The target, a eukaryotic DNA-binding protein HU: MDLQTISKKQLVAEVAQTVEMTQKDAGAVIDEFIRLIGKYLSENKEVSIPKFGLFHNSLRGARTMKNLKTGQMYTASPVYVPILRFYDGIKEEINQSLKPEQPQ

The starting binder, a nanobody numbered sequentially along its chain: QVQLVESGGGLVQAGGSLRLSCAASGSTFSIDAAGWYRQAPGKQRELVATIIFLGFTIYADSVKGRFTISRDNAKNTVYLQMNSLKPEDTAVYYCRHLINSGDYQEKYWGQGTQVTVSS

Backbone model:
Amino acid sequence: MDLQTISKKQLVAEVAQTVEMTQKDAGAVIDEFIRLIGKYLSENKEVSIPKFGLFHNSLRGARTMKNLKTGQMYTASPVYVPILRFYDGIKEEINQSLKPEQPQ
Amino acid sequence: QVQLVESGGGLVQAGGSLRLSCAASGSTFSIDAAGWYRQAPGKQRELVATIIFLGFTIYADSVKGRFTISRDNAKNTVYLQMNSLKPEDTAVYYCRHLINSGDYQEKYWGQGTQVTVSS
Repeated sequence: MDLQTISKKQLVAEVAQTVEMTQKDAGAVIDEFIRLIGKYLSENKEVSIPKFGLFHNSLRGARTMKNLKTGQMYTASPVYVPILRFYDGIKEEINQSLKPEQPQ
Repeated sequence: QVQLVESGGGLVQAGGSLRLSCAASGSTFSIDAAGWYRQAPGKQRELVATIIFLGFTIYADSVKGRFTISRDNAKNTVYLQMNSLKPEDTAVYYCRHLINSGDYQEKYWGQGTQVTVSS
């Protein structure tokens, strides 16, 4: 099964057609949306889009690790990991379209 | 092939209401967007309202607060409830679907329904 990957250029073209604007303007709007998501995550804020999902950070704490080349133990620094958690609304819409096999 | 059939147009006095319907029939396609456009004499066709994935809606500024788009997936039907109608709303209203056929998106249009708003 070959999964199709949709490029940003294709997304911009489709948005432009749906909302009746130029691809240049649609691209600018999409770029600003992406920038704002990154901005608020960098401020450790959340972005919630109803029915779609929640953009937020998860803090991965410090961990003791082993250097596989030397055998030495070290402490891996804590890091924030950006996460998109999808809400039930998007899951419902997807399953109405794909219609996976039902039990029994 | 997909066929779109509009209904619900007519003559109405200013301040009145109409509900347009657009029933879609045909084989199994993914509907990316469904909506309404209108064209008044001597003017370009313009977007009135569209409804997309997750039920998000887009309205022209001139109809916000007065018009409501909705859909009934069980009936494959999209509705436009038009309230507080004005003479400026007089136009032929067209239903339009954007349908994904794999590698590309196709536009399907209805035949149009006349809405006339008298003062």

The site took in a helical stretch of the target around Glu14, Gln17, Thr18 and Val19, the adjoining loop residue Glu20, a strand-and-loop segment from Ile49 to Phe52, and another helix carrying Ile90 and Glu93. The binder's CDR3 lay along the first helix, its CDR2 reached across to Phe52 and Ile90, and its framework Tyr37 hydrogen-bonded to Glu20. All structures and binding effects described here were computed, not measured.

F53L/L54I, in CDR2, was predicted to disfavor binding. The binder's Phe53 and Leu54 had together covered the target's Ile90 and Glu93, with Leu54 also reaching Lys51 and Phe52. The same design carried Q105L, which removed the side chain hydrogen-bonded to the target's Gln17. It could not be placed reliably, and the starting sequence remained the running best.

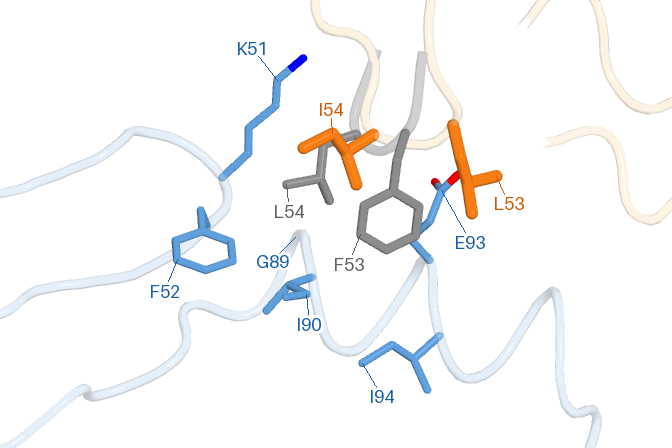
F53L/L54I laid onto the earlier pose near the target's Phe52, Ile90 and Glu93, with old side chains gray, new ones orange and target residues blue. In every panel, a dashed line is a polar contact in that particular model; a bond that most other predictions lack is treated as absent in the text.

The F56N/Q105I variant was expected to bind less tightly than the running best. Phe56 in CDR2 had only grazed the target's Ile49 and Pro50, whereas Gln105 in CDR3 had donated or accepted a hydrogen bond at Gln17, which an isoleucine side chain cannot do. That loss may have mattered, though no dependable pose emerged.

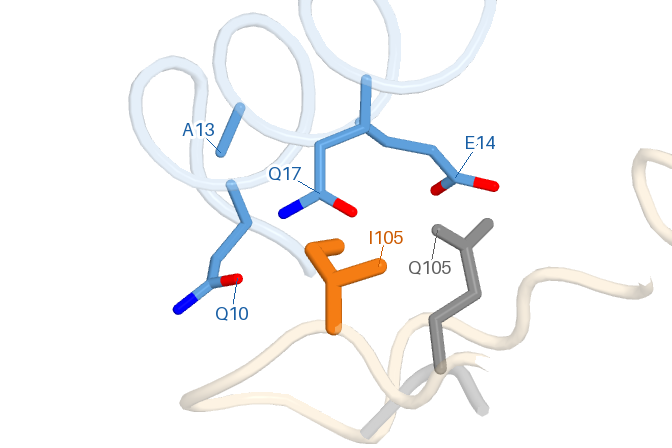
Q105I beside the target's Glu14 and Gln17.

Introducing L54A/F56V gave a predicted decline in binding. Both mutations shrank CDR2 side chains, and alanine would hardly span the target surface from Phe52 to Ile90 as leucine had. The placement was uncertain, so lost packing is only an inference.

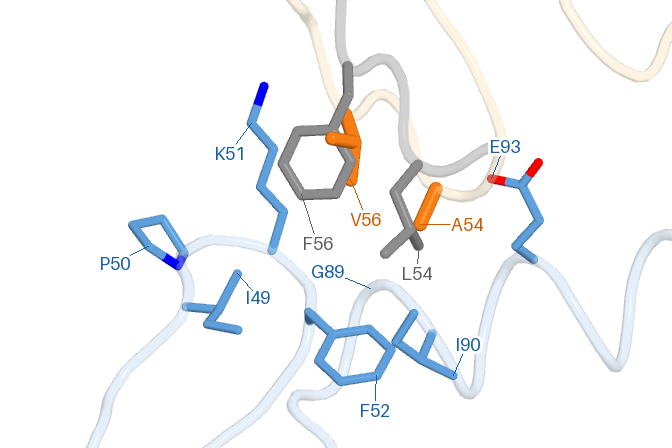
L54A/F56V near the target's Pro50, Phe52 and Ile90.

With R96Q/G102Y, both in CDR3, the modelled hold on the target was looser. Glutamine lacks the charge that let Arg96 pair with the target's Glu20, and tyrosine added bulk where glycine had brushed Gln4. Without a trustworthy pose, I could not say which mattered.

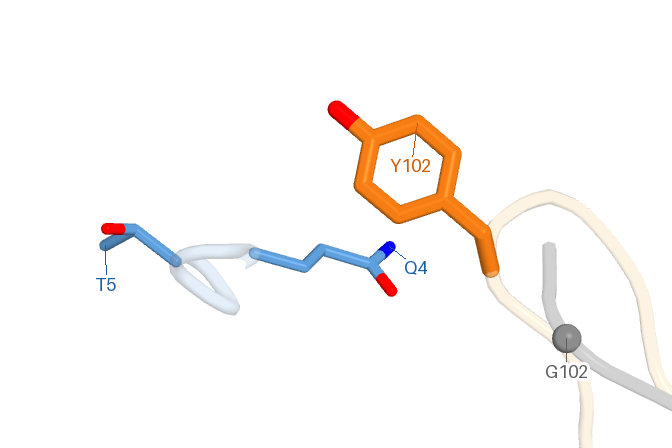
G102Y laid onto the earlier pose near the target's Gln4 and Thr5.

Judged against the running best, S30R/G55D/D103S conferred improved predicted binding and was carried forward. Arg30 in CDR1 and Asp55 in CDR2 made new, faint contacts with the target's Ser97 and Lys51 respectively. Ser103 in CDR3 brushed Gln10 as well as Gln4, while the binder's Ile58 eased away from the target's Val19. A better charge match is plausible, but these light contacts explained little.

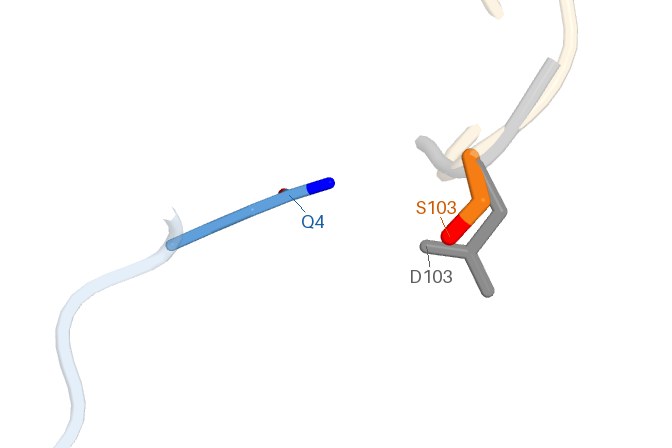
D103S beside the target's Gln4.

R30T/D32F/I58L/L98F, spread over all three CDRs, strongly disfavored binding in the prediction. It removed the binder's Asp32 from beside the target's like-charged Glu14, but also gave up Arg30 and put a larger ring where Leu98 had rested against the target's Gln17 and Thr18. Crowding was possible, although the pose was too uncertain to tell.

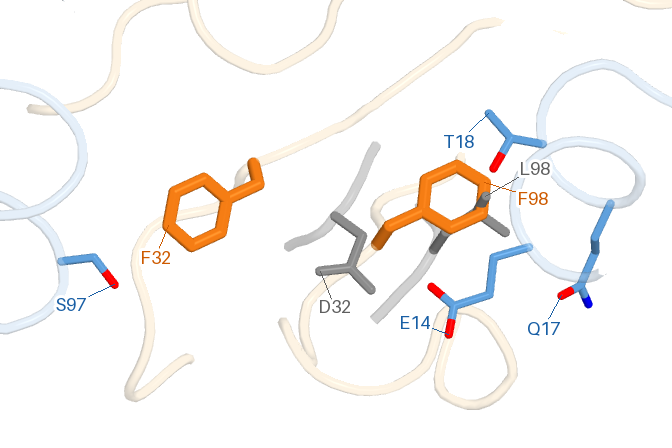
D32F and L98F near the target's Glu14, Gln17 and Thr18.

The I52L/L54M/F56W/S103N variant was computed to bind less tightly than the running best. Leu54 had by now added a backbone hydrogen bond to the target's Lys51 to its packing, and the other three residues had made only glancing contacts. Flexible methionine or bulky tryptophan may have fitted poorly, but no reliable complex was obtained.

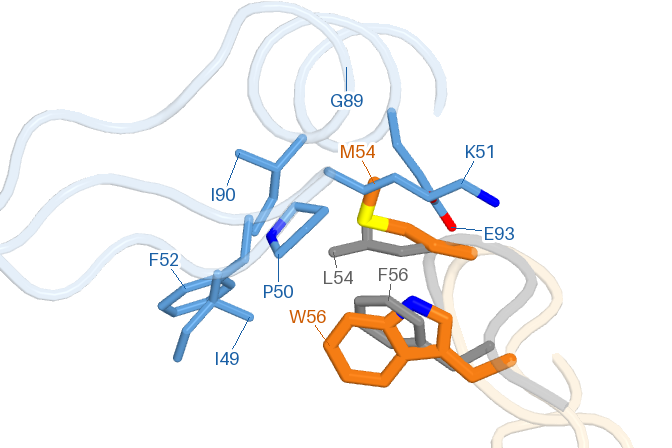
L54M/F56W near the target's Pro50, Lys51 and Phe52.

Introducing I52L/F56Y/I58F/N100R brought a predicted improvement, and this became the running best. In CDR2, Tyr56, with its added hydroxyl, hydrogen-bonded to the backbone of the target's Pro50, Phe58 restored packing against Val19, and Leu52 still just skimmed Thr18. In CDR3, Arg100 formed a salt bridge to the target's Glu14 where asparagine had made no lasting contact.

Elsewhere, the binder's Arg30 paired with Glu93 and lay against Gln96, its Ser103 made a backbone hydrogen bond to Gln10, and its Asp32 no longer sat close to Glu14. The gain could not be assigned to any one mutation.

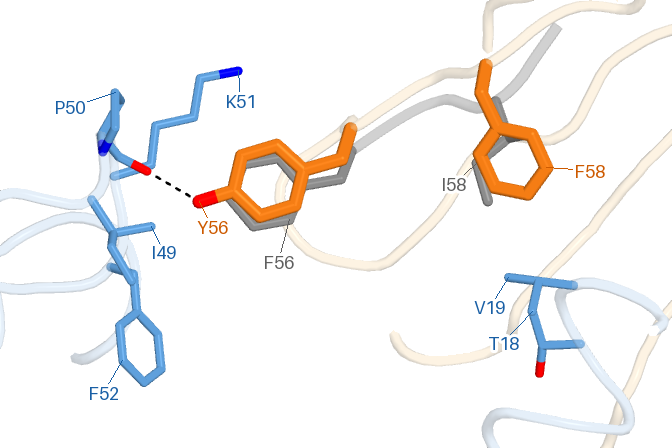
F56Y/I58F near the target's Val19 and Pro50.

With I31R/L52Q/Y56K/G102Y, the predicted hold was much looser. Replacing Tyr56 removed the residue bonded to the target's Pro50 and put a positive charge near its Lys51. The other positions had been peripheral, and no credible pose was found to separate their effects.

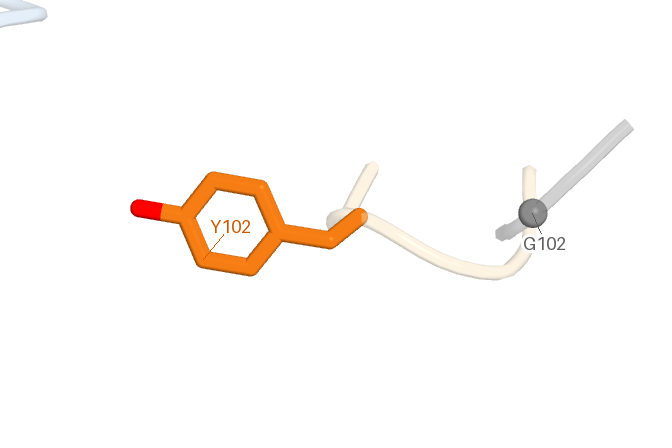
G102Y laid onto the earlier pose, with no target residue close enough to draw.

Relative to the running best, A34T/I99Q/E106L/K107A conferred improved computed binding and was kept. The first three positions made no steady contact before or after, and Ala107 retained only a trace of the lysine's contact with the target's Gln17. The binder's unchanged Arg96, however, gained a hydrogen bond to the Thr18 backbone and re-formed its salt bridge with Glu20, suggesting an indirect effect on how CDR3 sat.

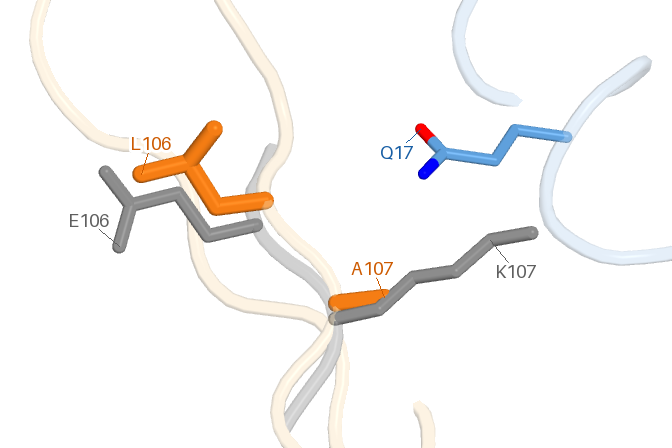
E106L/K107A near the target's Gln17.

L52I/Q99E/R100T/Q105I was predicted to disfavor binding heavily. Thr100 still touched the target's Glu14 but could not form the salt bridge. Gln105 had been hydrogen-bonded to Gln17, Thr18 and the Glu14 backbone, whereas isoleucine merely lay against Ala13, Glu14 and Gln17. The binder's Arg96 also lost its bond to Thr18, although Arg30 gained one to Ser97. Packing apparently could not replace the polar network.

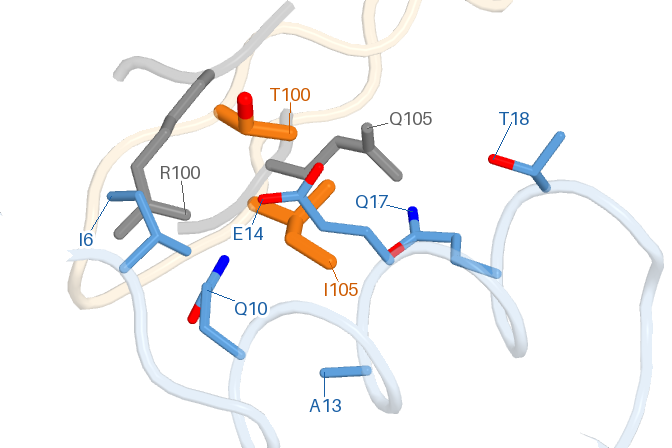
R100T/Q105I along the target's Glu14, Gln17 and Thr18.

The R100T/Q105R variant was expected to bind less tightly than the running best. Thr100 scarcely reached the target's Glu14, and Arg105 leaned on Gln17 without any of glutamine's hydrogen bonds. Moving the positive charge along CDR3 did not recover the salt bridge.

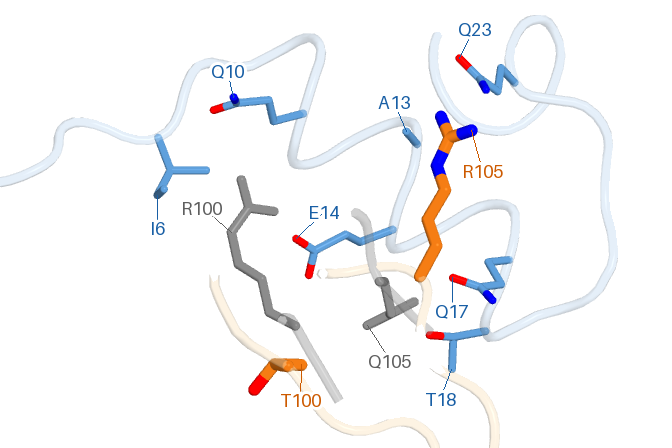
R100T/Q105R near the target's Glu14 and Gln17.

Introducing R30H/L52S/D55E/R100Y produced a steep predicted decline. It removed the arginines paired with the target's Glu93 and Glu14, and neither histidine nor tyrosine offers a dependable positive charge. That seems a likelier cause than the two lightly engaged CDR2 positions, though the pose was unresolved.

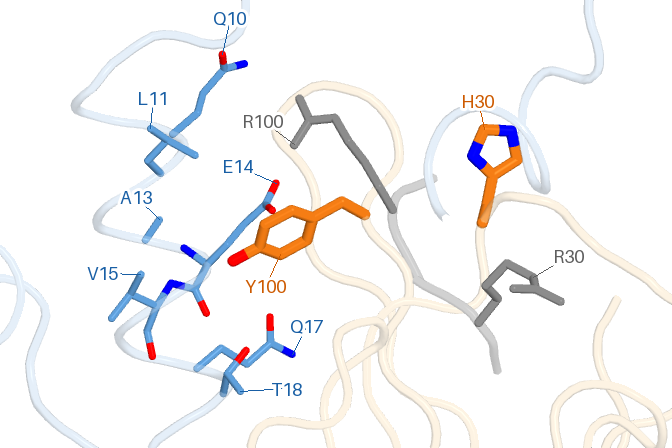
R100Y, from the design also carrying R30H, laid onto the earlier pose near the target's Gln10 and Glu14.

With Y56D/F58D, the modelled hold was far looser. Short, charged side chains replaced the CDR2 aromatics that had reached the target's Pro50 backbone and Val19. No convincing pose emerged, but carboxylates would be expected to suit that largely nonpolar surface poorly.

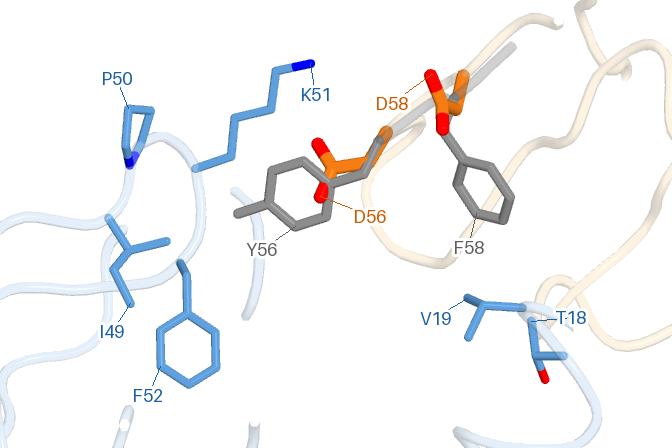
Y56D/F58D near the target's Val19, Ile49 and Pro50.

Against the running best, D55R/R96Y conferred greatly diminished predicted binding. Tyr96 made no steady contact, forfeiting both the salt bridge to the target's Glu20 and the bond to its Thr18 backbone. Arg55 grazed the target's Lys51 as aspartate had, now with like charge. The visible loss was at position 96, though repulsion may have contributed.

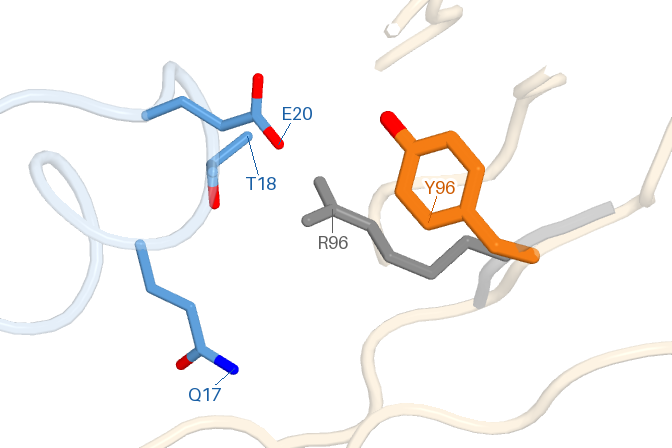
R96Y near the target's Thr18 and Glu20.

F29V/D32N, in CDR1, was predicted to favor binding and was carried forward. Neither position held a steady target contact before or after, so the contacts did not explain the result. Removing a negative charge from a binder facing several glutamates may have helped.

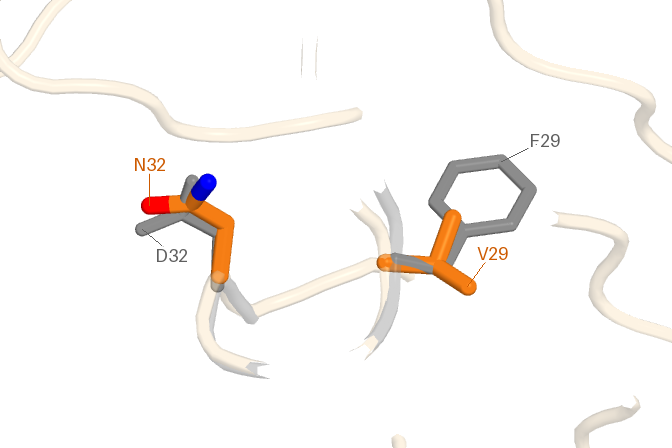
F29V/D32N, with no target residue close enough to draw.

The L54W/D55G/F58D/L98T variant was computed to bind far less tightly than the running best. It put a bulky ring in Leu54's place against the target's Phe52 and Ile90, a charge where Phe58 had covered Val19, and a smaller polar residue where Leu98 had met Thr18. Any of these could have hurt, and the binder could not be placed with confidence.

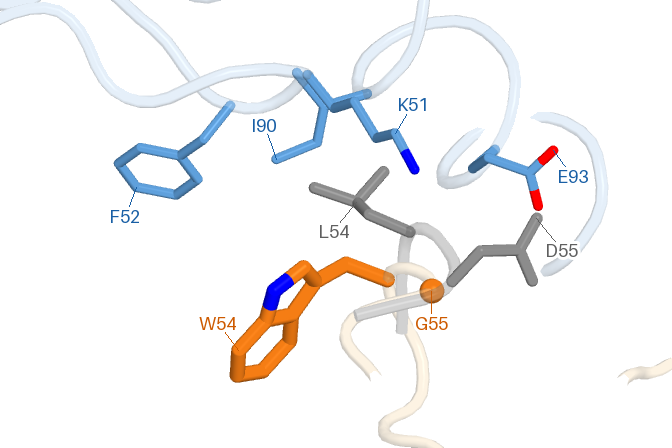
L54W/D55G laid onto the earlier pose near the target's Lys51, Phe52 and Ile90.

The best design overall was the one completed by F29V/D32N, with a confidently modelled interface and far better predicted binding than the start: QVQLVESGGGLVQAGGSLRLSCAASGSTVRINATGWYRQAPGKQRELVATILFLDYTFYADSVKGRFTISRDNAKNTVYLQMNSLKPEDTAVYYCRHLQRSGSYQLAYWGQGTQVTVSS

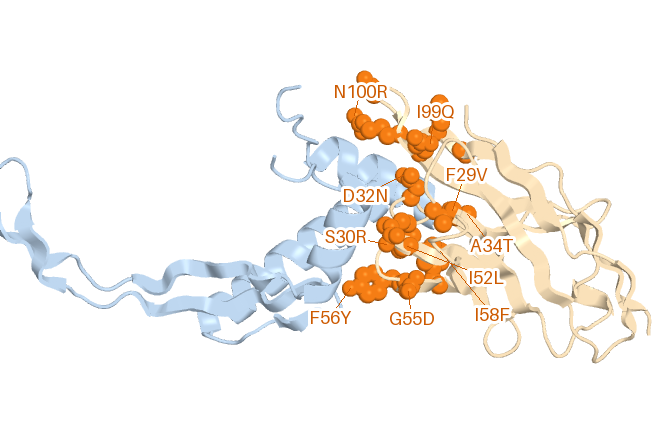
The final complex, with the target pale blue, the binder pale orange and side chains that differ from the start as orange spheres.

The predictions favor a binder that meets this target's glutamates with arginines: Arg30 for Glu93, Arg100 for Glu14, and Arg96 for Glu20, supported by framework Tyr37. They favor glutamine at binder position 105, hydrogen-bonding along the helix from Glu14 to Thr18, with Leu98 resting on Thr18. In CDR2 they favor Phe53 and Leu54 over the target's Ile90 and its neighbors, Tyr56 for the Pro50 backbone, and Phe58 over Val19.

They argue against removing those arginines, replacing Gln105 or Leu54, or putting charges at binder positions 56 and 58. Because every design changed several residues at once, these preferences are inferences from the pattern across designs.